Side-chain swaps in a minibinder against a transcriptional regulator

The target was a transcriptional regulator, or possibly one domain of it, and the binder was a three-helix miniprotein of 92 residues.

Target sequence: MKSKYKDKLVGIYAPGSYDHTSVLGQTQEFSKWFWENHKDVDLISNKLGISIKKLNRILTLEQLPDEKLLKEMIELCR

Starting binder: SIPWILRFLERMPERAKRLSRRRRAEEEEAEGEEDEEAERETRRWPARGENLARRARELRRLVDAGKGDAAVEQRIRKLMPEALDLLADIMA

Modelled complex:
């Protein structure tokens, strides 16, 4: 059996490795912006058109947004 | 809400352990475990989770004692970016 990449693990998860272009990285940036700037969950959920429950899952990285929602999130935190 | 944030933070050790086990199970990493630098860093994930949970429990004691003013709430919210860094490191 061909081994899976140990380099893949190292390359993706290396110390200081942060891919801000990935969905995970961009979601993390949005969530940090939310927490660091004391944003209001009711206001932000309304602006994004999603439930508070869904926003909370995104803010804790329990759920990742689809492409359309991610774009809106990025524009919000500009 | 502050009680929700505290519960999330206090469960970080369990969450970090579960995510770490899932990540390792997804990799054929028998050979990868020989990479000392990467192995050292993944071993620090549970400790980071425990540190966050400990700090959250200390802040919860202040809240439970009726001392949860704006400054305490700020300290609680500032733990979230650190928790997100840990989760992203595990999941990335």
């Amino acid at each position: 059996m061909k081994s899976k990449y140990k380099d893949k693990l190292v390359g993706i998860y290396a110390p200081g490795s942060y891919d801000h272009t990935s969905v995970l990285g961009q979601t993390q940036e949005f969530s940090k912006w939310f927490w660091e700037n004391h944003k209001d969950v009711d206001l932000i959920s309304n602006k994004l058109g999603i439930s508070i429950k869904k926003l909370n899952r995104i803010l804790t990285l329990e759920q990742l947004p689809d492409e359309k929602l991610l774009k809106e999130m990025i524009e919000l935190c500009r | 809400s502050i009680p929700w944030i505290l519960r999330f933070l206090e469960r970080m050790p369990e969450r970090a352990k579960r995510l770490s086990r899932r990540r390792r199970a997804e990799e054929e990493e028998a050979e990868g475990e020989e990479d000392e630098e990467a192995e050292r860093e993944t071993r620090r994930w549970p400790a980071r989770g425990e540190n966050l949970a400990r700090r959250a429990r200390e802040l919860r004691r202040l809240v439970d004692a009726g001392k949860g003013d704006a400054a305490v709430e700020q300290r609680i919210r500032k733990l979230m970016p650190e928790a997100l860094d840990l989760l992203a490191d595990i999941m990335a």

The starting site took in the target's helical residues Leu24, Gln28, Ser31, Lys32, Trp35, Glu36, Asn56 and Thr60, along with His38, Leu61 and Glu62 in loops. The binder met it with helices 1 and 3. All structures were predicted, and every outcome rested on a computed interface score, with nothing measured. Each trial was built on the best design so far and compared with it.

Trial 1. Binder arginine 23, which grazed target Tyr13 from helix 1, was changed to lysine. The score was about level, and the swap was not kept. The binder shifted, leaving lysine in glancing contact with target Tyr5. One flexible positive side chain could apparently stand in for another here.

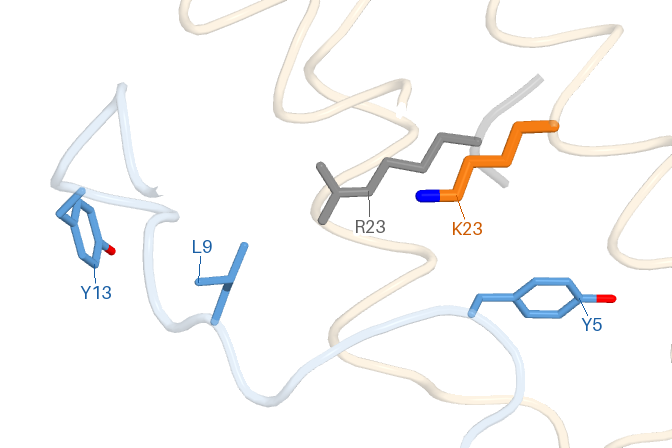
Arginine 23 (gray) to lysine (orange), with target Tyr5, Leu9 and Tyr13 in blue. Dashes in these pictures mark polar contacts in a single prediction; some don't hold up in repeat predictions, and the text doesn't count them.

Trial 2. The swap was glutamate 28 to glutamine, at a helix 1 position with no stable target contact. By the score it was neither superior nor inferior, so the starting design stayed. The pose moved, but glutamine found no partner either, suggesting that this charge mattered little.

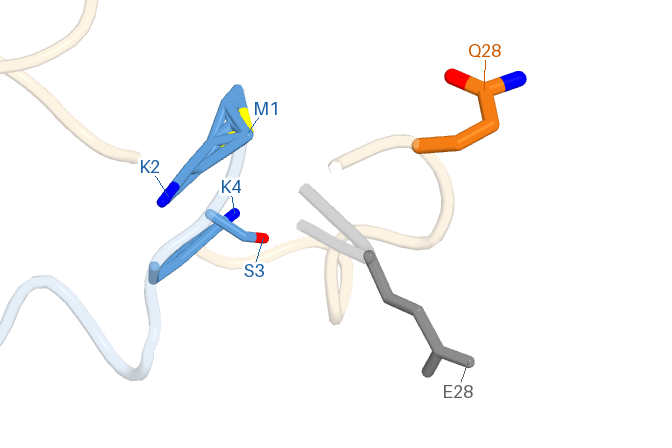
Glutamate 28 to glutamine, with target Met1, Lys2, Ser3 and Lys4.

Trial 3. Four swaps came together: glutamate 26 to aspartate, alanine 38 to methionine, methionine 80 to tryptophan and aspartate 85 to lysine. The first two positions had no lasting target contact. On helix 3, Met80 lay against target Trp35, while Asp85 hydrogen-bonded to target Gln28 and formed a salt bridge with target Lys32. The variant was far inferior by the score and was dropped. No reliable pose emerged. A lysine facing target Lys32 would replace attraction with repulsion, and tryptophan might crowd target Trp35, but neither effect was isolated.

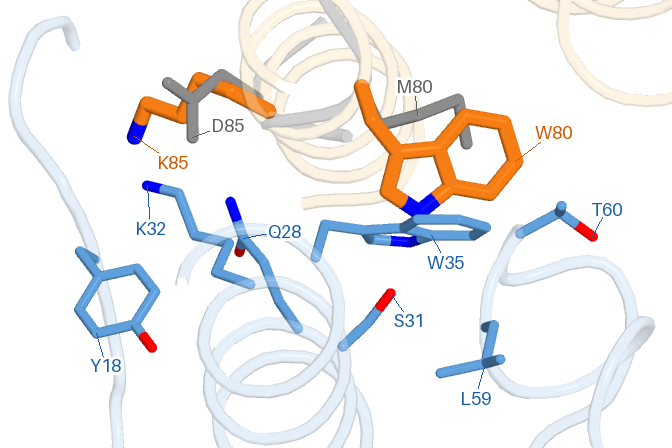
Methionine 80 to tryptophan and aspartate 85 to lysine, laid onto the earlier pose, with target residues including Gln28, Lys32 and Trp35.

Trial 4. Arginine 15 to serine was paired with aspartate 85 to glutamine. Both original residues made salt bridges, Arg15 from helix 1 to target Glu62 and Asp85 to target Lys32. The score rated this pair far inferior, and it was discarded. The binder could not be placed with confidence, plausibly because two neutral side chains removed both charge pairs at once.

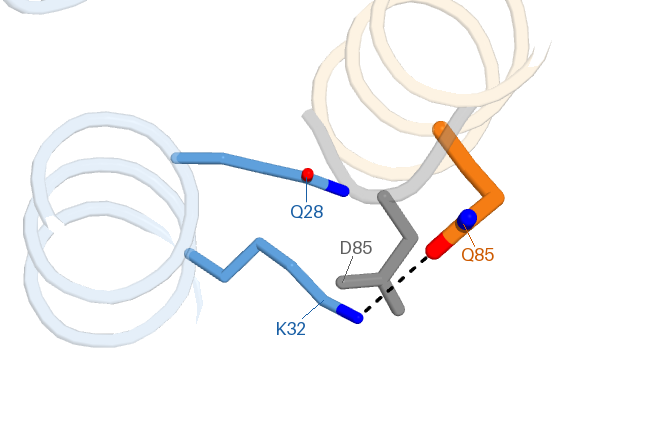
Aspartate 85 to glutamine, with target Gln28 and Lys32.

Trial 5. This trial combined glutamate 28 to leucine with alanine 88 to isoleucine. Of the two, only Ala88 on helix 3 held a contact, with target Gln28. The result was a near tie, and neither swap was retained. In a shifted pose, Ile88 reached target Tyr18, Leu24, Gln28 and Leu61, while Leu28 stayed free. Binder Leu84 lost its contact with target Lys32, so the added packing may have been offset nearby.

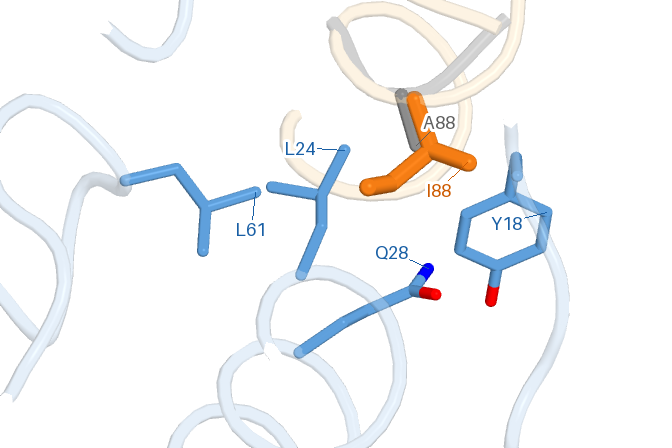
Alanine 88 to isoleucine, with the old binder laid onto the new pose beside target Tyr18, Leu24, Gln28 and Leu61.

Trial 6. Arginine 23 to tryptophan put a large ring where the binder had brushed target Tyr13. It proved inferior by the score and was set aside. The pose changed, and tryptophan made no consistent contact. Since lysine had been tolerated, the position may prefer a flexible, positively charged side chain.

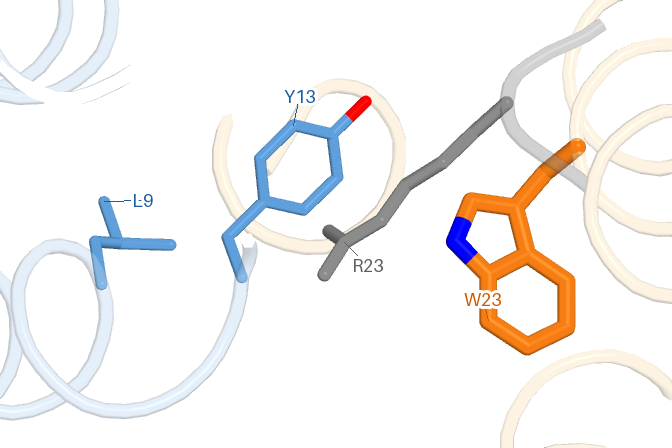
Arginine 23 to tryptophan, with target Leu9 and Tyr13.

Trial 7. In the loop after binder helix 1, aspartate 35, which only skimmed target Val10, was changed to serine. The score hardly moved, and aspartate stayed. Serine had no regular partner in the shifted pose, and the marginal contact had probably been worth little.

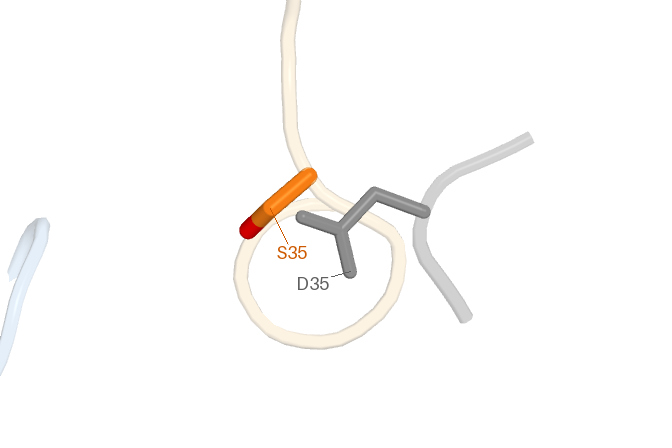
Aspartate 35 to serine, with the old binder laid onto the new pose.

Trial 8. Glutamate 31 to tyrosine came with leucine 84 to glutamine. Glu31 on helix 1 had no settled contact, whereas Leu84 on helix 3 nestled among target Ser31, Lys32, Thr60 and Leu61. By the score this variant was much inferior, and it went no further. The prediction gave no trustworthy pose. Burying a polar amide in place of leucine is costly, which made position 84 the likelier cause, though it was not changed alone.

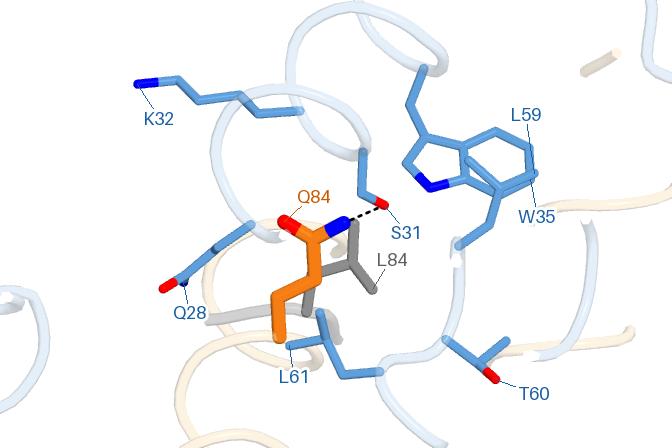
Leucine 84 to glutamine, with target residues including Ser31, Lys32, Thr60 and Leu61.

Trial 9. The swaps were arginine 23 to phenylalanine, at the light contact with target Tyr13, and aspartate 85 to asparagine, opposite target Gln28 and Lys32. The starting design remained far superior by the score. The variant had no dependable pose. Asparagine keeps roughly the shape of aspartate without its charge, which pointed again to the salt bridge, although an aromatic residue at 23 had already carried a cost of its own.

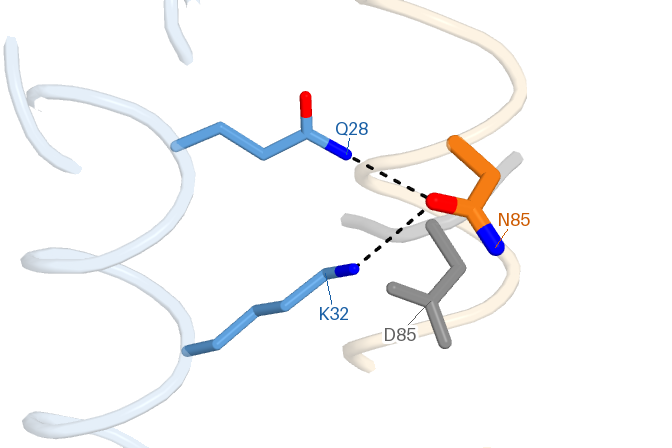
Aspartate 85 to asparagine, with target Gln28 and Lys32.

Trial 10. Glutamate 28 to aspartate accompanied arginine 77 to glutamate. Glu28 had no regular partner, and Arg77 on helix 3 leaned on target His38. The pair came out far inferior by the score and was rejected. Its placement on the target was uncertain. Position 28 had accepted other residues, so the shorter, oppositely charged side chain at 77 was the more probable cause.

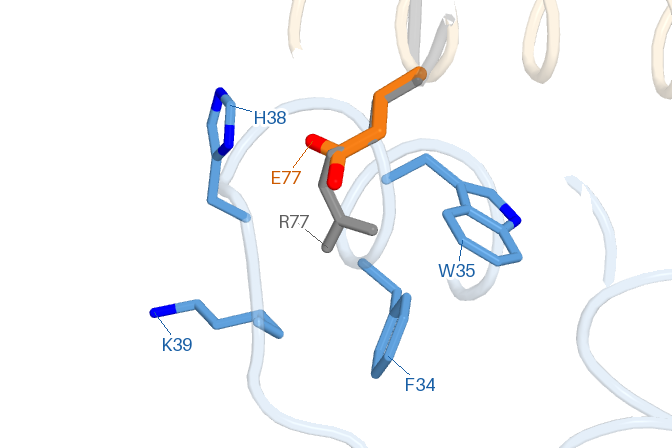
Arginine 77 to glutamate, laid onto the earlier pose, with target Phe34, Trp35, His38 and Lys39.

Trial 11. Glutamate 28 to tyrosine placed an aromatic ring at the same unengaged helix 1 position. The score was essentially unchanged, and the starting design remained the best design so far. Although the pose shifted, tyrosine gained no hold on the target, consistent with a position largely indifferent to its side chain.

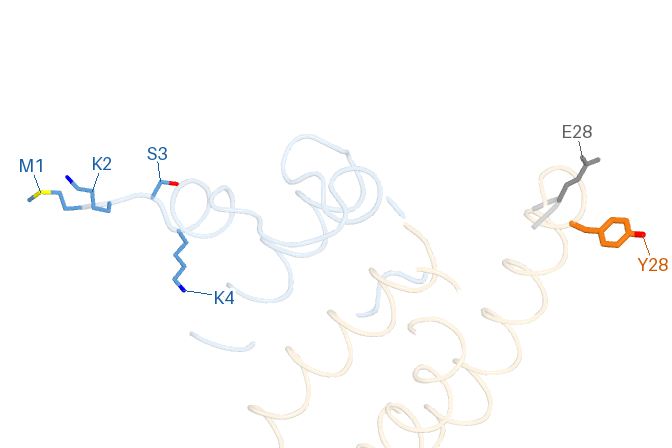
Glutamate 28 to tyrosine, with target Met1, Lys2, Ser3 and Lys4.

Trial 12. Helix 1 received two swaps, tryptophan 4 to phenylalanine and glutamate 31 to leucine. Trp4 rested against target Trp35, Asn56 and Thr60, while Glu31 had no stable contact. This variant was superior by the score, and both swaps were carried forward. In the adjusted pose, Phe4 still met target Trp35 and Thr60, binder Arg15 added packing against target Glu62, and Leu31 remained unengaged. The smaller ring may have seated the helix better, or leucine may have stabilized it; the trial could not separate the two.

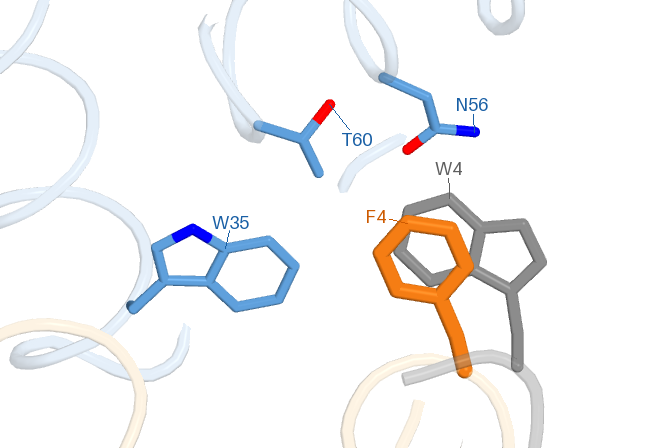
Tryptophan 4 to phenylalanine, with target Trp35, Asn56 and Thr60.

Trial 13. Glutamate 27 on helix 1, in faint contact with target Lys4 and Lys8, was changed to valine. The score judged it superior, making it the best design so far. The binder shifted, and Val27 settled against target Leu9 and Ile12. Binder Asp35 now hydrogen-bonded to target Tyr13 and lay against it, while Arg15 traded its salt bridge for a hydrogen bond to the backbone of target Thr60. A compact nonpolar side chain probably gained more from this hydrophobic patch than glutamate had from the nearby lysines.

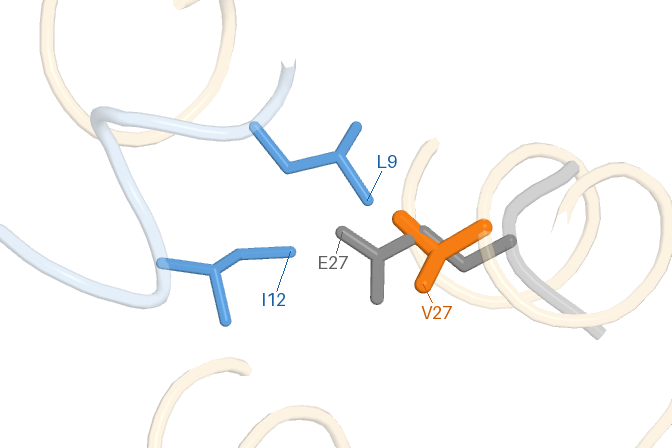
Glutamate 27 to valine, with the old binder laid onto the new pose beside target Leu9 and Ile12.

Trial 14. Glutamate 34 to valine, in the binder's loop, was combined with leucine 52 to isoleucine in helix 2. Neither original residue touched the target consistently. The outcome was far inferior by the score, and the pair was not kept. No credible pose was found, and the contacts did not explain why. A beta-branched residue might have disturbed the binder's own fold.

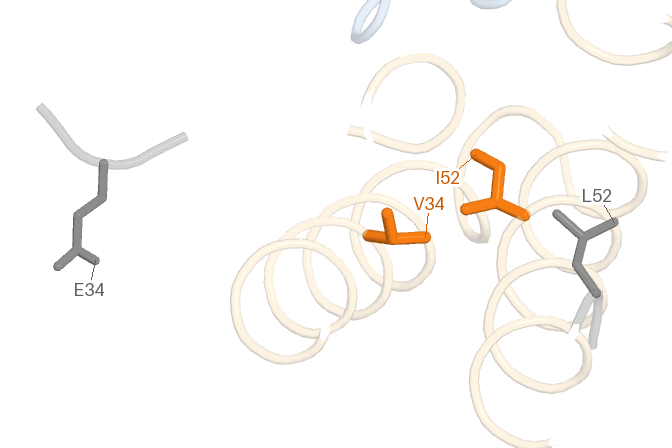
Leucine 52 to isoleucine and glutamate 34 to valine, laid onto the earlier pose.

Trial 15. The swaps were isoleucine 5 to methionine, glutamate 34 to valine, glutamate 41 to threonine and threonine 42 to leucine. Ile5 on helix 1 touched target Trp35, Glu41 on helix 2 touched target Ile12, and the other two had no firm contact. By the score the combination was superior, and all four were adopted. Met5 stayed on target Trp35, and Val34 remained free. Thr41 and Leu42 both pressed against target Ile12, with Thr41 also hydrogen-bonding to its backbone. Binder Arg23 reached Ile12 as well, Leu31 met target Tyr13, and Ala38 moved from Ile12 to Tyr13, while binder Asp89 let go of target Pro15 and Gly16. Closer enclosure of the hydrophobic patch was a plausible reason, though no single swap could be credited. That Val34 was tolerated here cast suspicion on Ile52 in the previous trial.

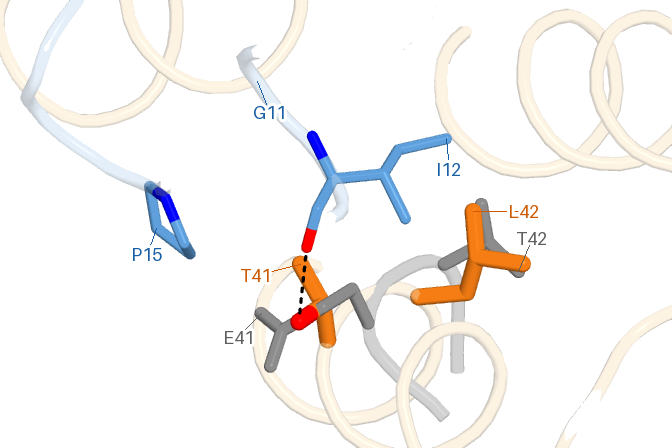
Glutamate 41 to threonine and threonine 42 to leucine, with target Gly11, Ile12 and Pro15.

Trial 16. Phenylalanine 8 to leucine and arginine 15 to tyrosine both fell on helix 1. Phe8 lay against target Thr60, while Arg15 hydrogen-bonded to the backbone of target Thr60 and Leu61 and rested on Glu62. The score placed this variant far below its parent, so neither swap was kept. Leu8 still touched target Thr60, but Tyr15 made only a hydrogen bond to target Glu62. Binder Val27, Trp45 and Leu87 lost their contacts with target Ile12, Gly11 and Leu61, respectively, although Asp89 regained its bond to target Gly16. Losing arginine's grip on the backbone may have loosened the wider interface, and the smaller residue at 8 could also have contributed.

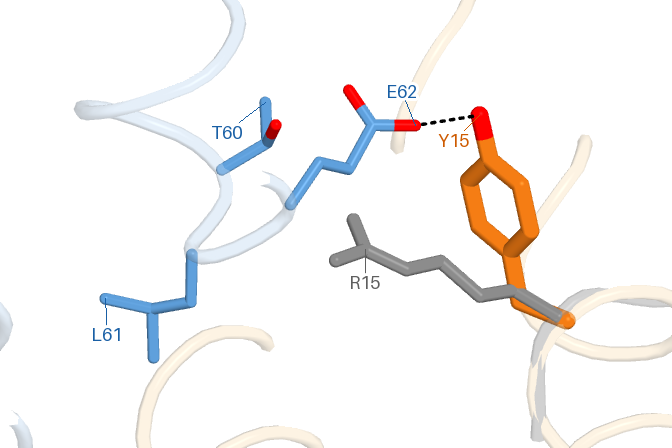
Arginine 15 to tyrosine, with target Thr60, Leu61 and Glu62.

The best design overall came from trial 15 and differed from the start at Phe4, Met5, Val27, Leu31, Val34, Thr41 and Leu42. It was far superior to the starting design by the score, and its interface was predicted with confidence.

Final binder: SIPFMLRFLERMPERAKRLSRRRRAEVEEALGEVDEEAERTLRRWPARGENLARRARELRRLVDAGKGDAAVEQRIRKLMPEALDLLADIMA

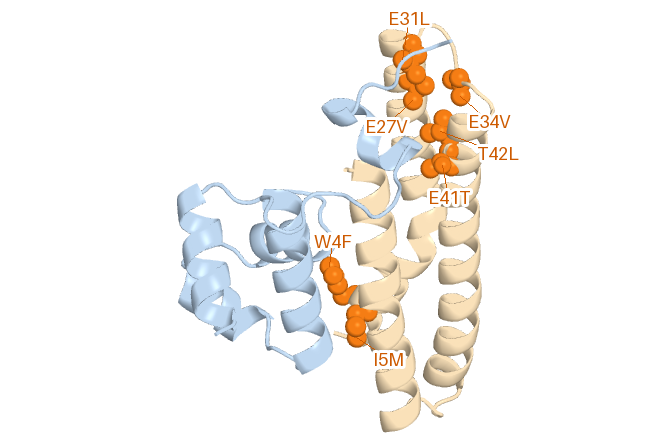
The final complex, with the target in pale blue, the binder in pale orange and the side chains that differ from the start as orange spheres.

The predictions favored a binder that covered two parts of this target. Around target Trp35, Thr60 and Leu61, the preferred design placed nonpolar side chains: Phe4, Met5, Phe8, Met80 and Leu84. Charged residues flanked them, with Asp85 facing target Gln28 and Lys32, Arg77 against target His38, and Arg15 donating hydrogen bonds to the target backbone. At the patch formed by target Leu9, Ile12 and Tyr13, the predictions favored valine over glutamate at binder position 27, accompanied by leucines at 31 and 42 and hydrogen bonds from Asp35 and Thr41.

They disfavored tryptophan at binder position 23, along with variants that removed the negative charge at 85, made 84 polar, reversed the charge at 77, replaced Arg15 or put isoleucine at 52, although each of those latter swaps came with others. Varying position 28 or enlarging Ala88 to isoleucine brought no clear gain in predicted binding.